Student: How does a binder cover a greasy, methionine-rich helix while accommodating the acidic side chains around it? That is the problem posed by this response regulatory domain-containing protein from Alphaproteobacteria.

The target: MPDGQHRSVFLVEDEVMIRMMVSDMLEELGYSVAAEAGDIDEAVRLVQCTEFDIAILDVNVNGKVISPVAEAVQMRNRPFVFATGYGVQGLPEKFRDRPTLQKPFQMETLARMIETTLKGVAA

The starting nanobody: QGQLVESGGGLVQPGGSLRLSCADAGSTLGIIPVGWYRQAPGKERELVARIDAGGSIKYADFVKGRFTISRDNAKSTLYLQMNSLKPEDTAMYYCAKLLVDEEGQLRAYWGQGTRVTVSA

Tutor: All the structures and binding effects here are predicted rather than measured. Numbering is sequential along each chain, without an antibody scheme. Initially, binder Y37, A96, L98, A108 and W110 surround target M17, while binder R50 and K58 pair with target D24 and E28. Each candidate modifies the parent sequence, the best binder so far, and is compared with it.

Student: Would you expect P33→F with D52→W to help engagement?

Tutor: No, they should hinder it, so the parent sequence stays. Both original residues graze target M21. With two bulky rings there, no reliable pose emerges, so crowding is only a guess.

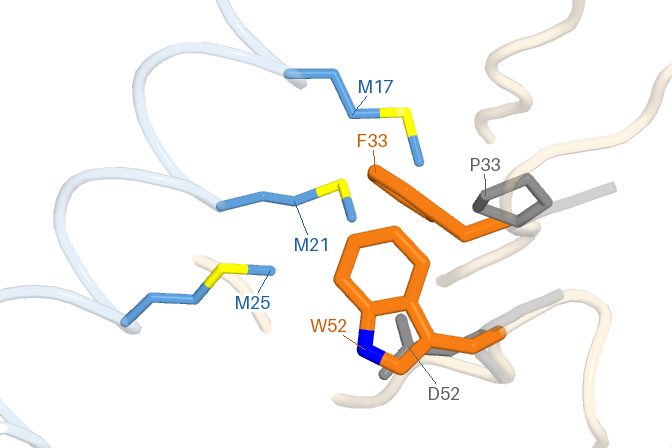
P33→F and D52→W overlaid on the earlier pose near target M17 and M21, with old side chains gray, new ones orange and target residues blue. Only one of the repeated predictions is pictured each time, with dashes for its possible hydrogen bonds; the discussion ignores those that don't recur across predictions.

Student: What is the impact of K58→N with K97→L?

Tutor: Predicted binding strength decreases, and both are dropped. Neutral asparagine cannot replace K58's salt bridge to target E28, which may matter. However, K97, which brushes target M17, also changes, and the new pose is uncertain.

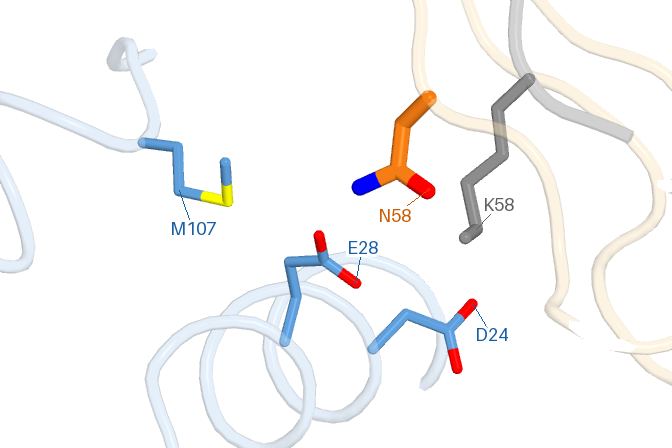
K58→N near target D24 and E28.

Student: Is L98→Y with L106→Y beneficial, detrimental or neutral?

Tutor: Detrimental in the prediction, so the pair is set aside. In CDR3, L98 rests on target M17, I18 and M21, and L106 on target I18, K103 and P104. Without a trustworthy new pose, neither tyrosine can be singled out.

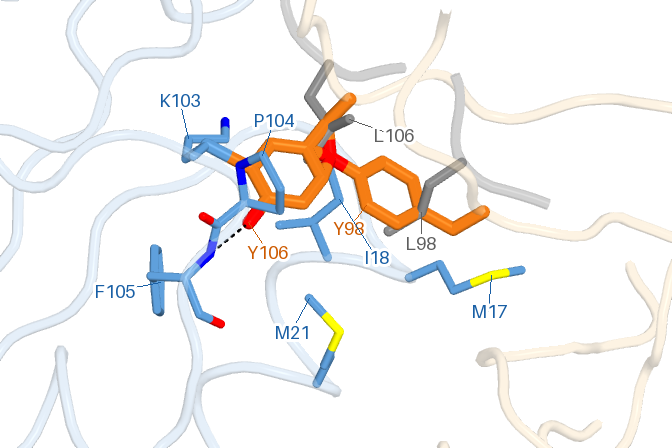
L98→Y and L106→Y near target M17, I18, M21 and P104.

Student: What do V34→I and R107→F do to affinity?

Tutor: They lower predicted affinity, and neither stays. V34 only skims target M17, and R107 target E15. Such faint contacts don't explain the loss, and the candidate's placement is unclear.

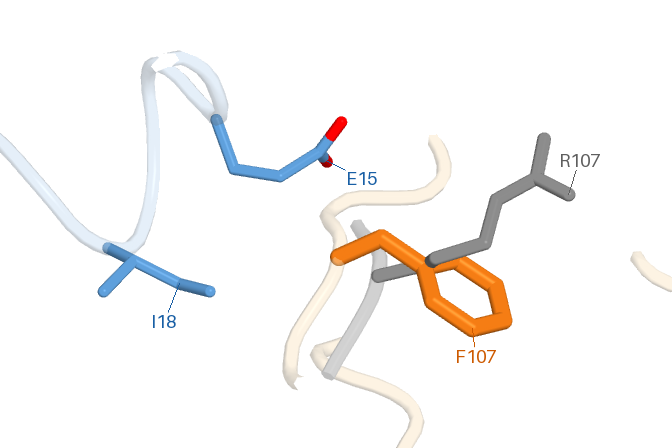
R107→F overlaid on the earlier pose near target E15 and I18.

Student: P33→I with Q105→E: keep or toss?

Tutor: Keep both; modelled binding improves. In CDR1, I33 packs against target M17, which proline only grazes. Position 105 goes from brushing target N60 to resting on target Y86. Binder V100 also reaches target P104, and binder W110 hydrogen-bonds to target E15. Fuller packing plausibly helps, though the credit cannot be divided.

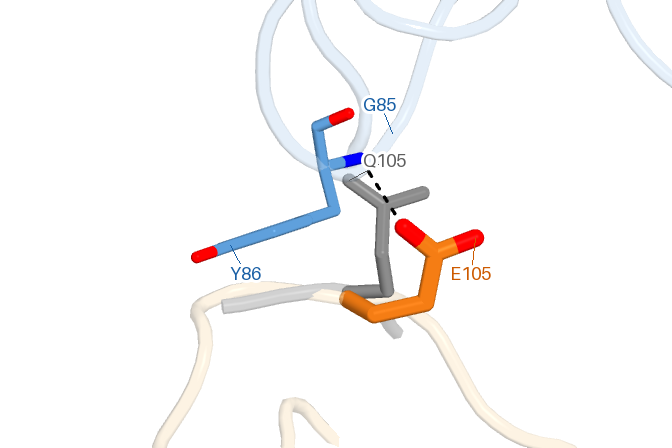
Q105→E near target G85 and Y86, with the old binder overlaid on the new pose.

Student: How's binding affected by D52→R?

Tutor: Positively, by prediction, so R52 joins the parent sequence. The CDR2 aspartate has no steady contact, while arginine just reaches target D24 and E28. Replacing negative charge with positive near those acids probably explains the gain.

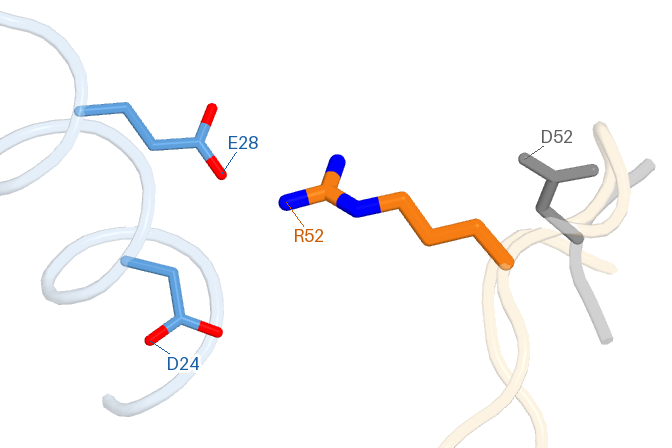
D52→R near target D24 and E28.

Student: Should L98→I with A108→Y help?

Tutor: No, they should hinder engagement greatly, and both are discarded. L98 and A108 each pack against target M17. Different branching or a much larger ring might spoil that fit, but there is no dependable pose to check.

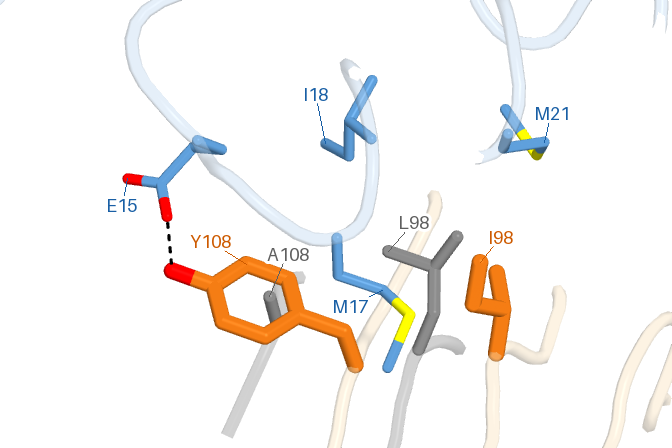
L98→I and A108→Y near target E15, M17, I18 and M21.

Student: How do S56→D and E105→R affect binding strength?

Tutor: Computed strength increases, and both carry forward. Position 56 makes no steady contact either way. R105 retains the packing on target Y86 and adds a hydrogen bond to it, making it the likelier contributor, though it isn't tested alone.

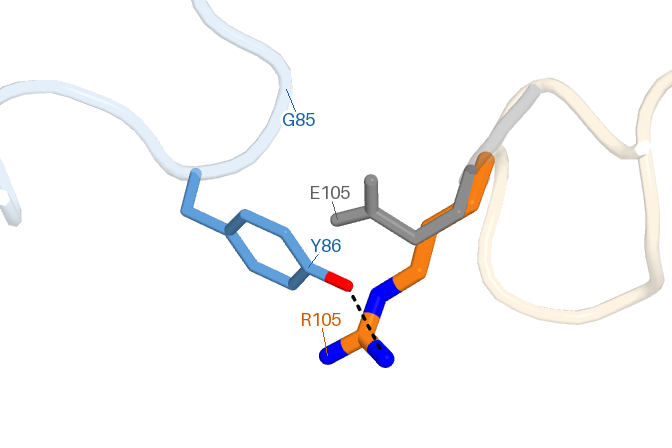
E105→R near target G85 and Y86.

Student: Which label fits I33→P with R105→Q?

Tutor: Strongly detrimental, as modelled, so the parent sequence stands. Restoring these starting residues removes the isoleucine lying against target M17 and M21 and the arginine bonded to target Y86. No convincing pose remains, suggesting that at least one matters considerably.

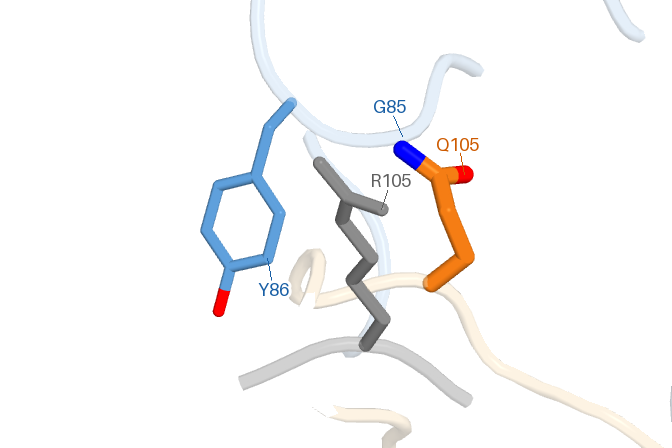
R105→Q near target G85 and Y86.

Student: Tell me what I33→E with R52→E does to affinity.

Tutor: It lowers expected affinity, so neither is kept. E33 only grazes target M17, position 52 loses the salt bridge it now makes with target E28, and binder A108 comes off target M17. Carboxylates seem ill suited to both greasy and acidic neighbours, even though a like-charge approach elsewhere disappears.

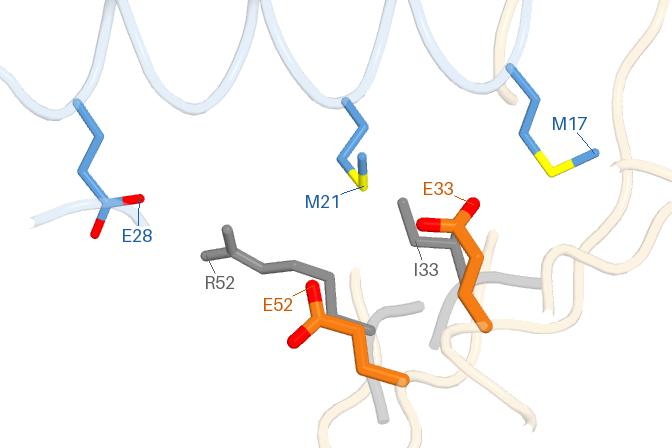
I33→E and R52→E near target M17, M21 and E28.

Student: Keep or toss G104→W with R105→M?

Tutor: Toss; predicted binding worsens. For all its bulk, tryptophan only brushes target K103 and P104, as glycine does. Methionine lies against target G85 and Y86 but gives up arginine's charge and hydrogen bond, a possible cost.

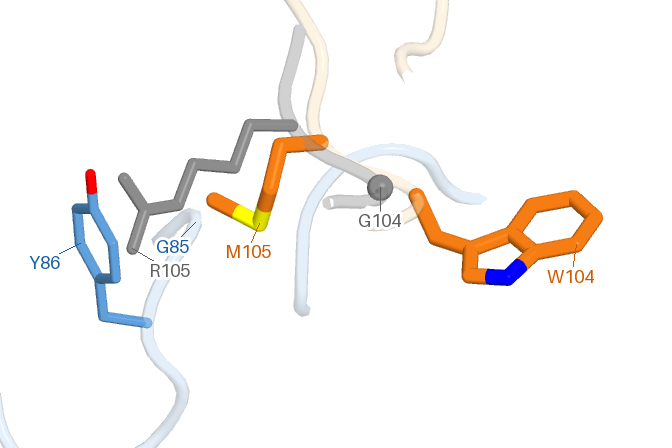
G104→W and R105→M near target G85 and Y86.

Student: How does binding respond to L99→V with L106→Y?

Tutor: Positively in the model, and both enter the parent sequence. Y106 keeps leucine's contacts with target I18 and P104, adds target M21 and K103, and hydrogen-bonds to the backbone of target F105. Position 99 has no steady contact, though binder V100 regains target P104. Tyrosine's ring and hydroxyl seem to suit this spot, casting suspicion on L98→Y in the earlier pairing.

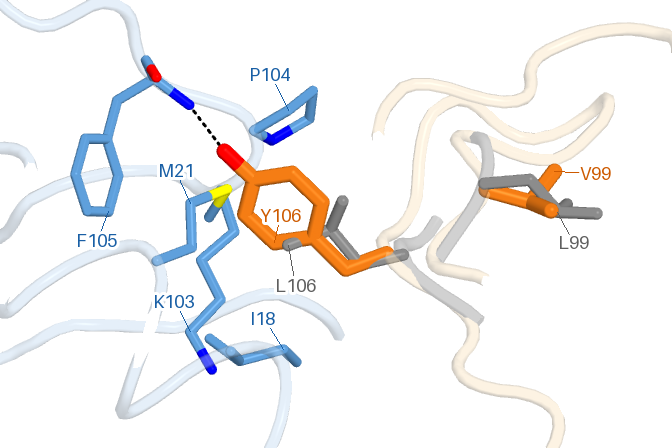
L106→Y and L99→V with target I18, M21, K103, P104 and F105.

Student: Would R105→Y alone help?

Tutor: No, it should hinder engagement severely, so arginine stays. Both side chains rest on target Y86, and arginine shows no hydrogen bond in this parent sequence, so contacts don't explain the drop. Losing positive charge might contribute.

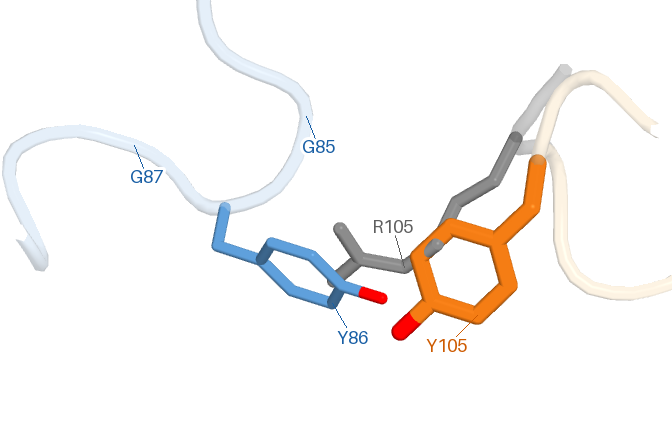
R105→Y near target G85, Y86 and G87.

Student: What is the impact of R105→Y with Y106→S?

Tutor: Predicted strength decreases sharply, and both are rejected. Little S106 loses the backbone hydrogen bond and most of the packing. Y105 lies against target G85 and Y86, and binder R52 gains a salt bridge to target D24, without rescuing the candidate. Since R105→Y is costly alone, serine's share is unclear.

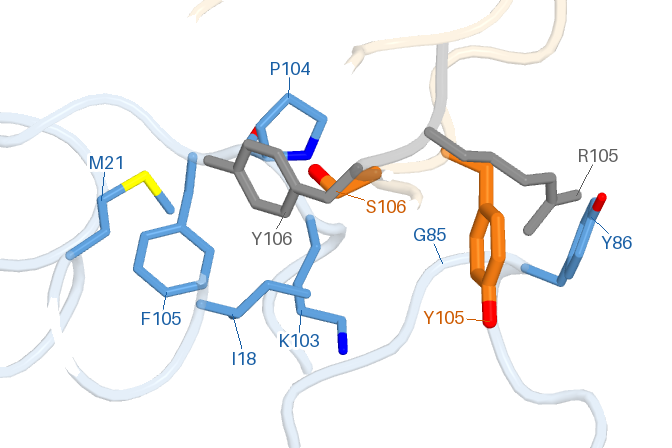
R105→Y and Y106→S near target I18, Y86, P104 and F105.

Student: How would you label R52→W with R105→Q?

Tutor: Detrimental by prediction, so both arginines remain. W52 trades the salt bridge with target E28 for packing on target M21. Q105 keeps contact with target Y86 and hydrogen-bonds to the backbone of target G85. The new contacts apparently don't repay the loss of two positive charges.

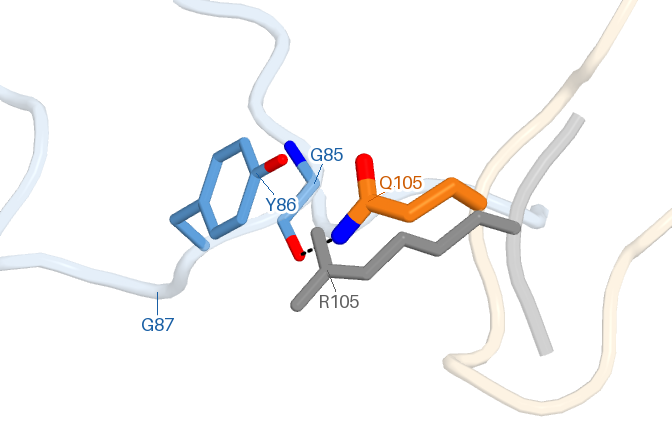
R105→Q near target G85, Y86 and G87.

Student: What does Y106→M do to affinity?

Tutor: It lowers computed affinity, so tyrosine stays. Methionine covers the same target residues, I18, M21, K103 and P104, but lacks the hydrogen bond to target F105. This lone change suggests that the bond, or the ring's shape, adds something beyond greasy contact.

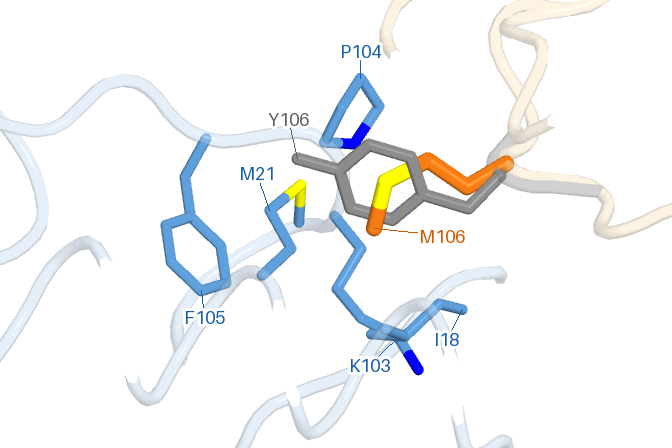
Y106→M near target I18, M21, K103, P104 and F105.

Student: L98→D with R105→S: keep or toss?

Tutor: Toss; modelled binding worsens greatly, leaving no credible pose. Aspartate would bury a charge against target M17, I18 and M21, while serine lacks arginine's reach along target Y86. Either could be responsible.

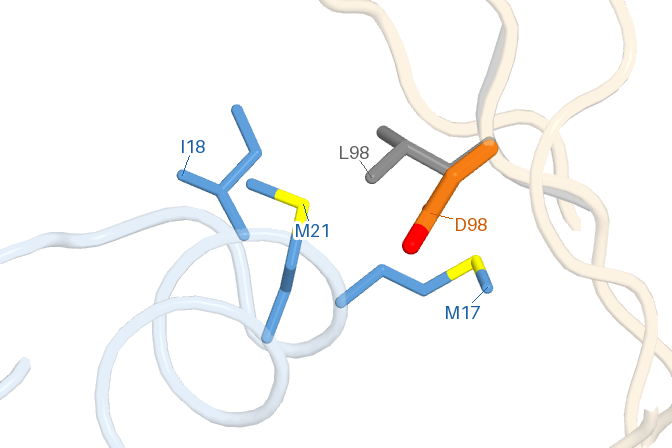
L98→D overlaid on the earlier pose near target M17, I18 and M21.

Student: How's binding affected by I33→M with R52→N?

Tutor: Very negatively, by prediction, so neither is adopted. M33 still rests on target M17 and M21, whereas N52 loses the salt bridge to target E28. That points toward position 52, although methionine's flexibility could also cost something.

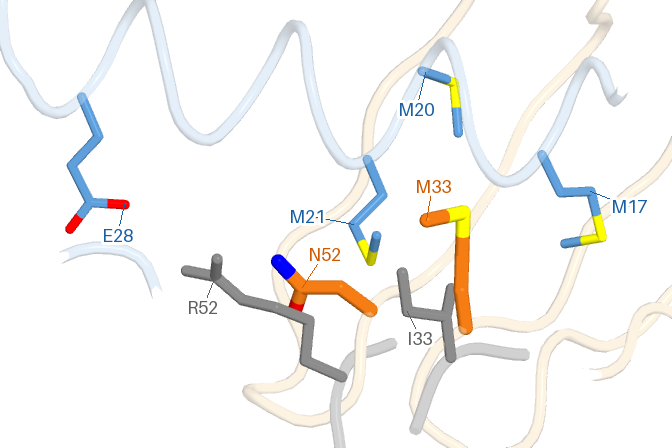
I33→M and R52→N near target M17, M21 and E28.

Student: Which design is best overall?

Tutor: The one carrying P33→I, D52→R, S56→D, L99→V, Q105→R and L106→Y. It is predicted to bind far better than the start, with a confidently modelled interface.

Its sequence: QGQLVESGGGLVQPGGSLRLSCADAGSTLGIIIVGWYRQAPGKERELVARIRAGGDIKYADFVKGRFTISRDNAKSTLYLQMNSLKPEDTAMYYCAKLVVDEEGRYRAYWGQGTRVTVSA

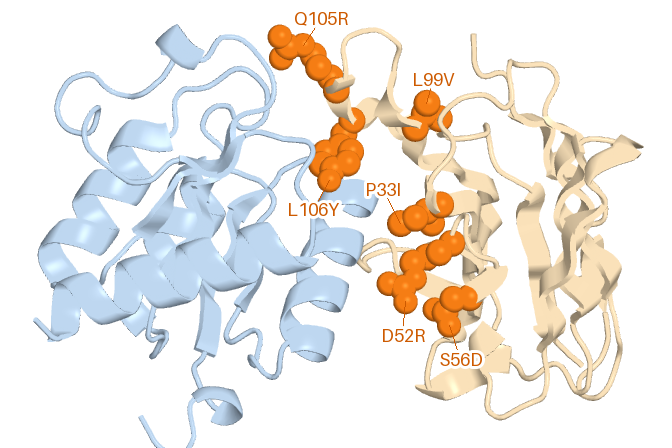
The final complex, with the target pale blue, the binder pale orange and side chains that differ from the start as orange spheres.

Student: So what does this target want from a binder?

Tutor: The predictions favor a hydrophobic centre, with binder I33 and L98 over target M17 and M21, and binder Y37, W110 and the small A96 and A108 completing the enclosure of target M17. Beside it, they favor positive side chains at binder 50, 52 and 58, facing target D24 and E28. In CDR3, they prefer arginine at 105 against target Y86, and tyrosine at 106, which both packs and hydrogen-bonds to the target backbone.

They disfavor tyrosine at binder 105 and methionine at 106. Paired changes also warn, less conclusively, against acids at 33 or 98, reshaping L98, enlarging A108, or removing the positive charge at 52 or 58.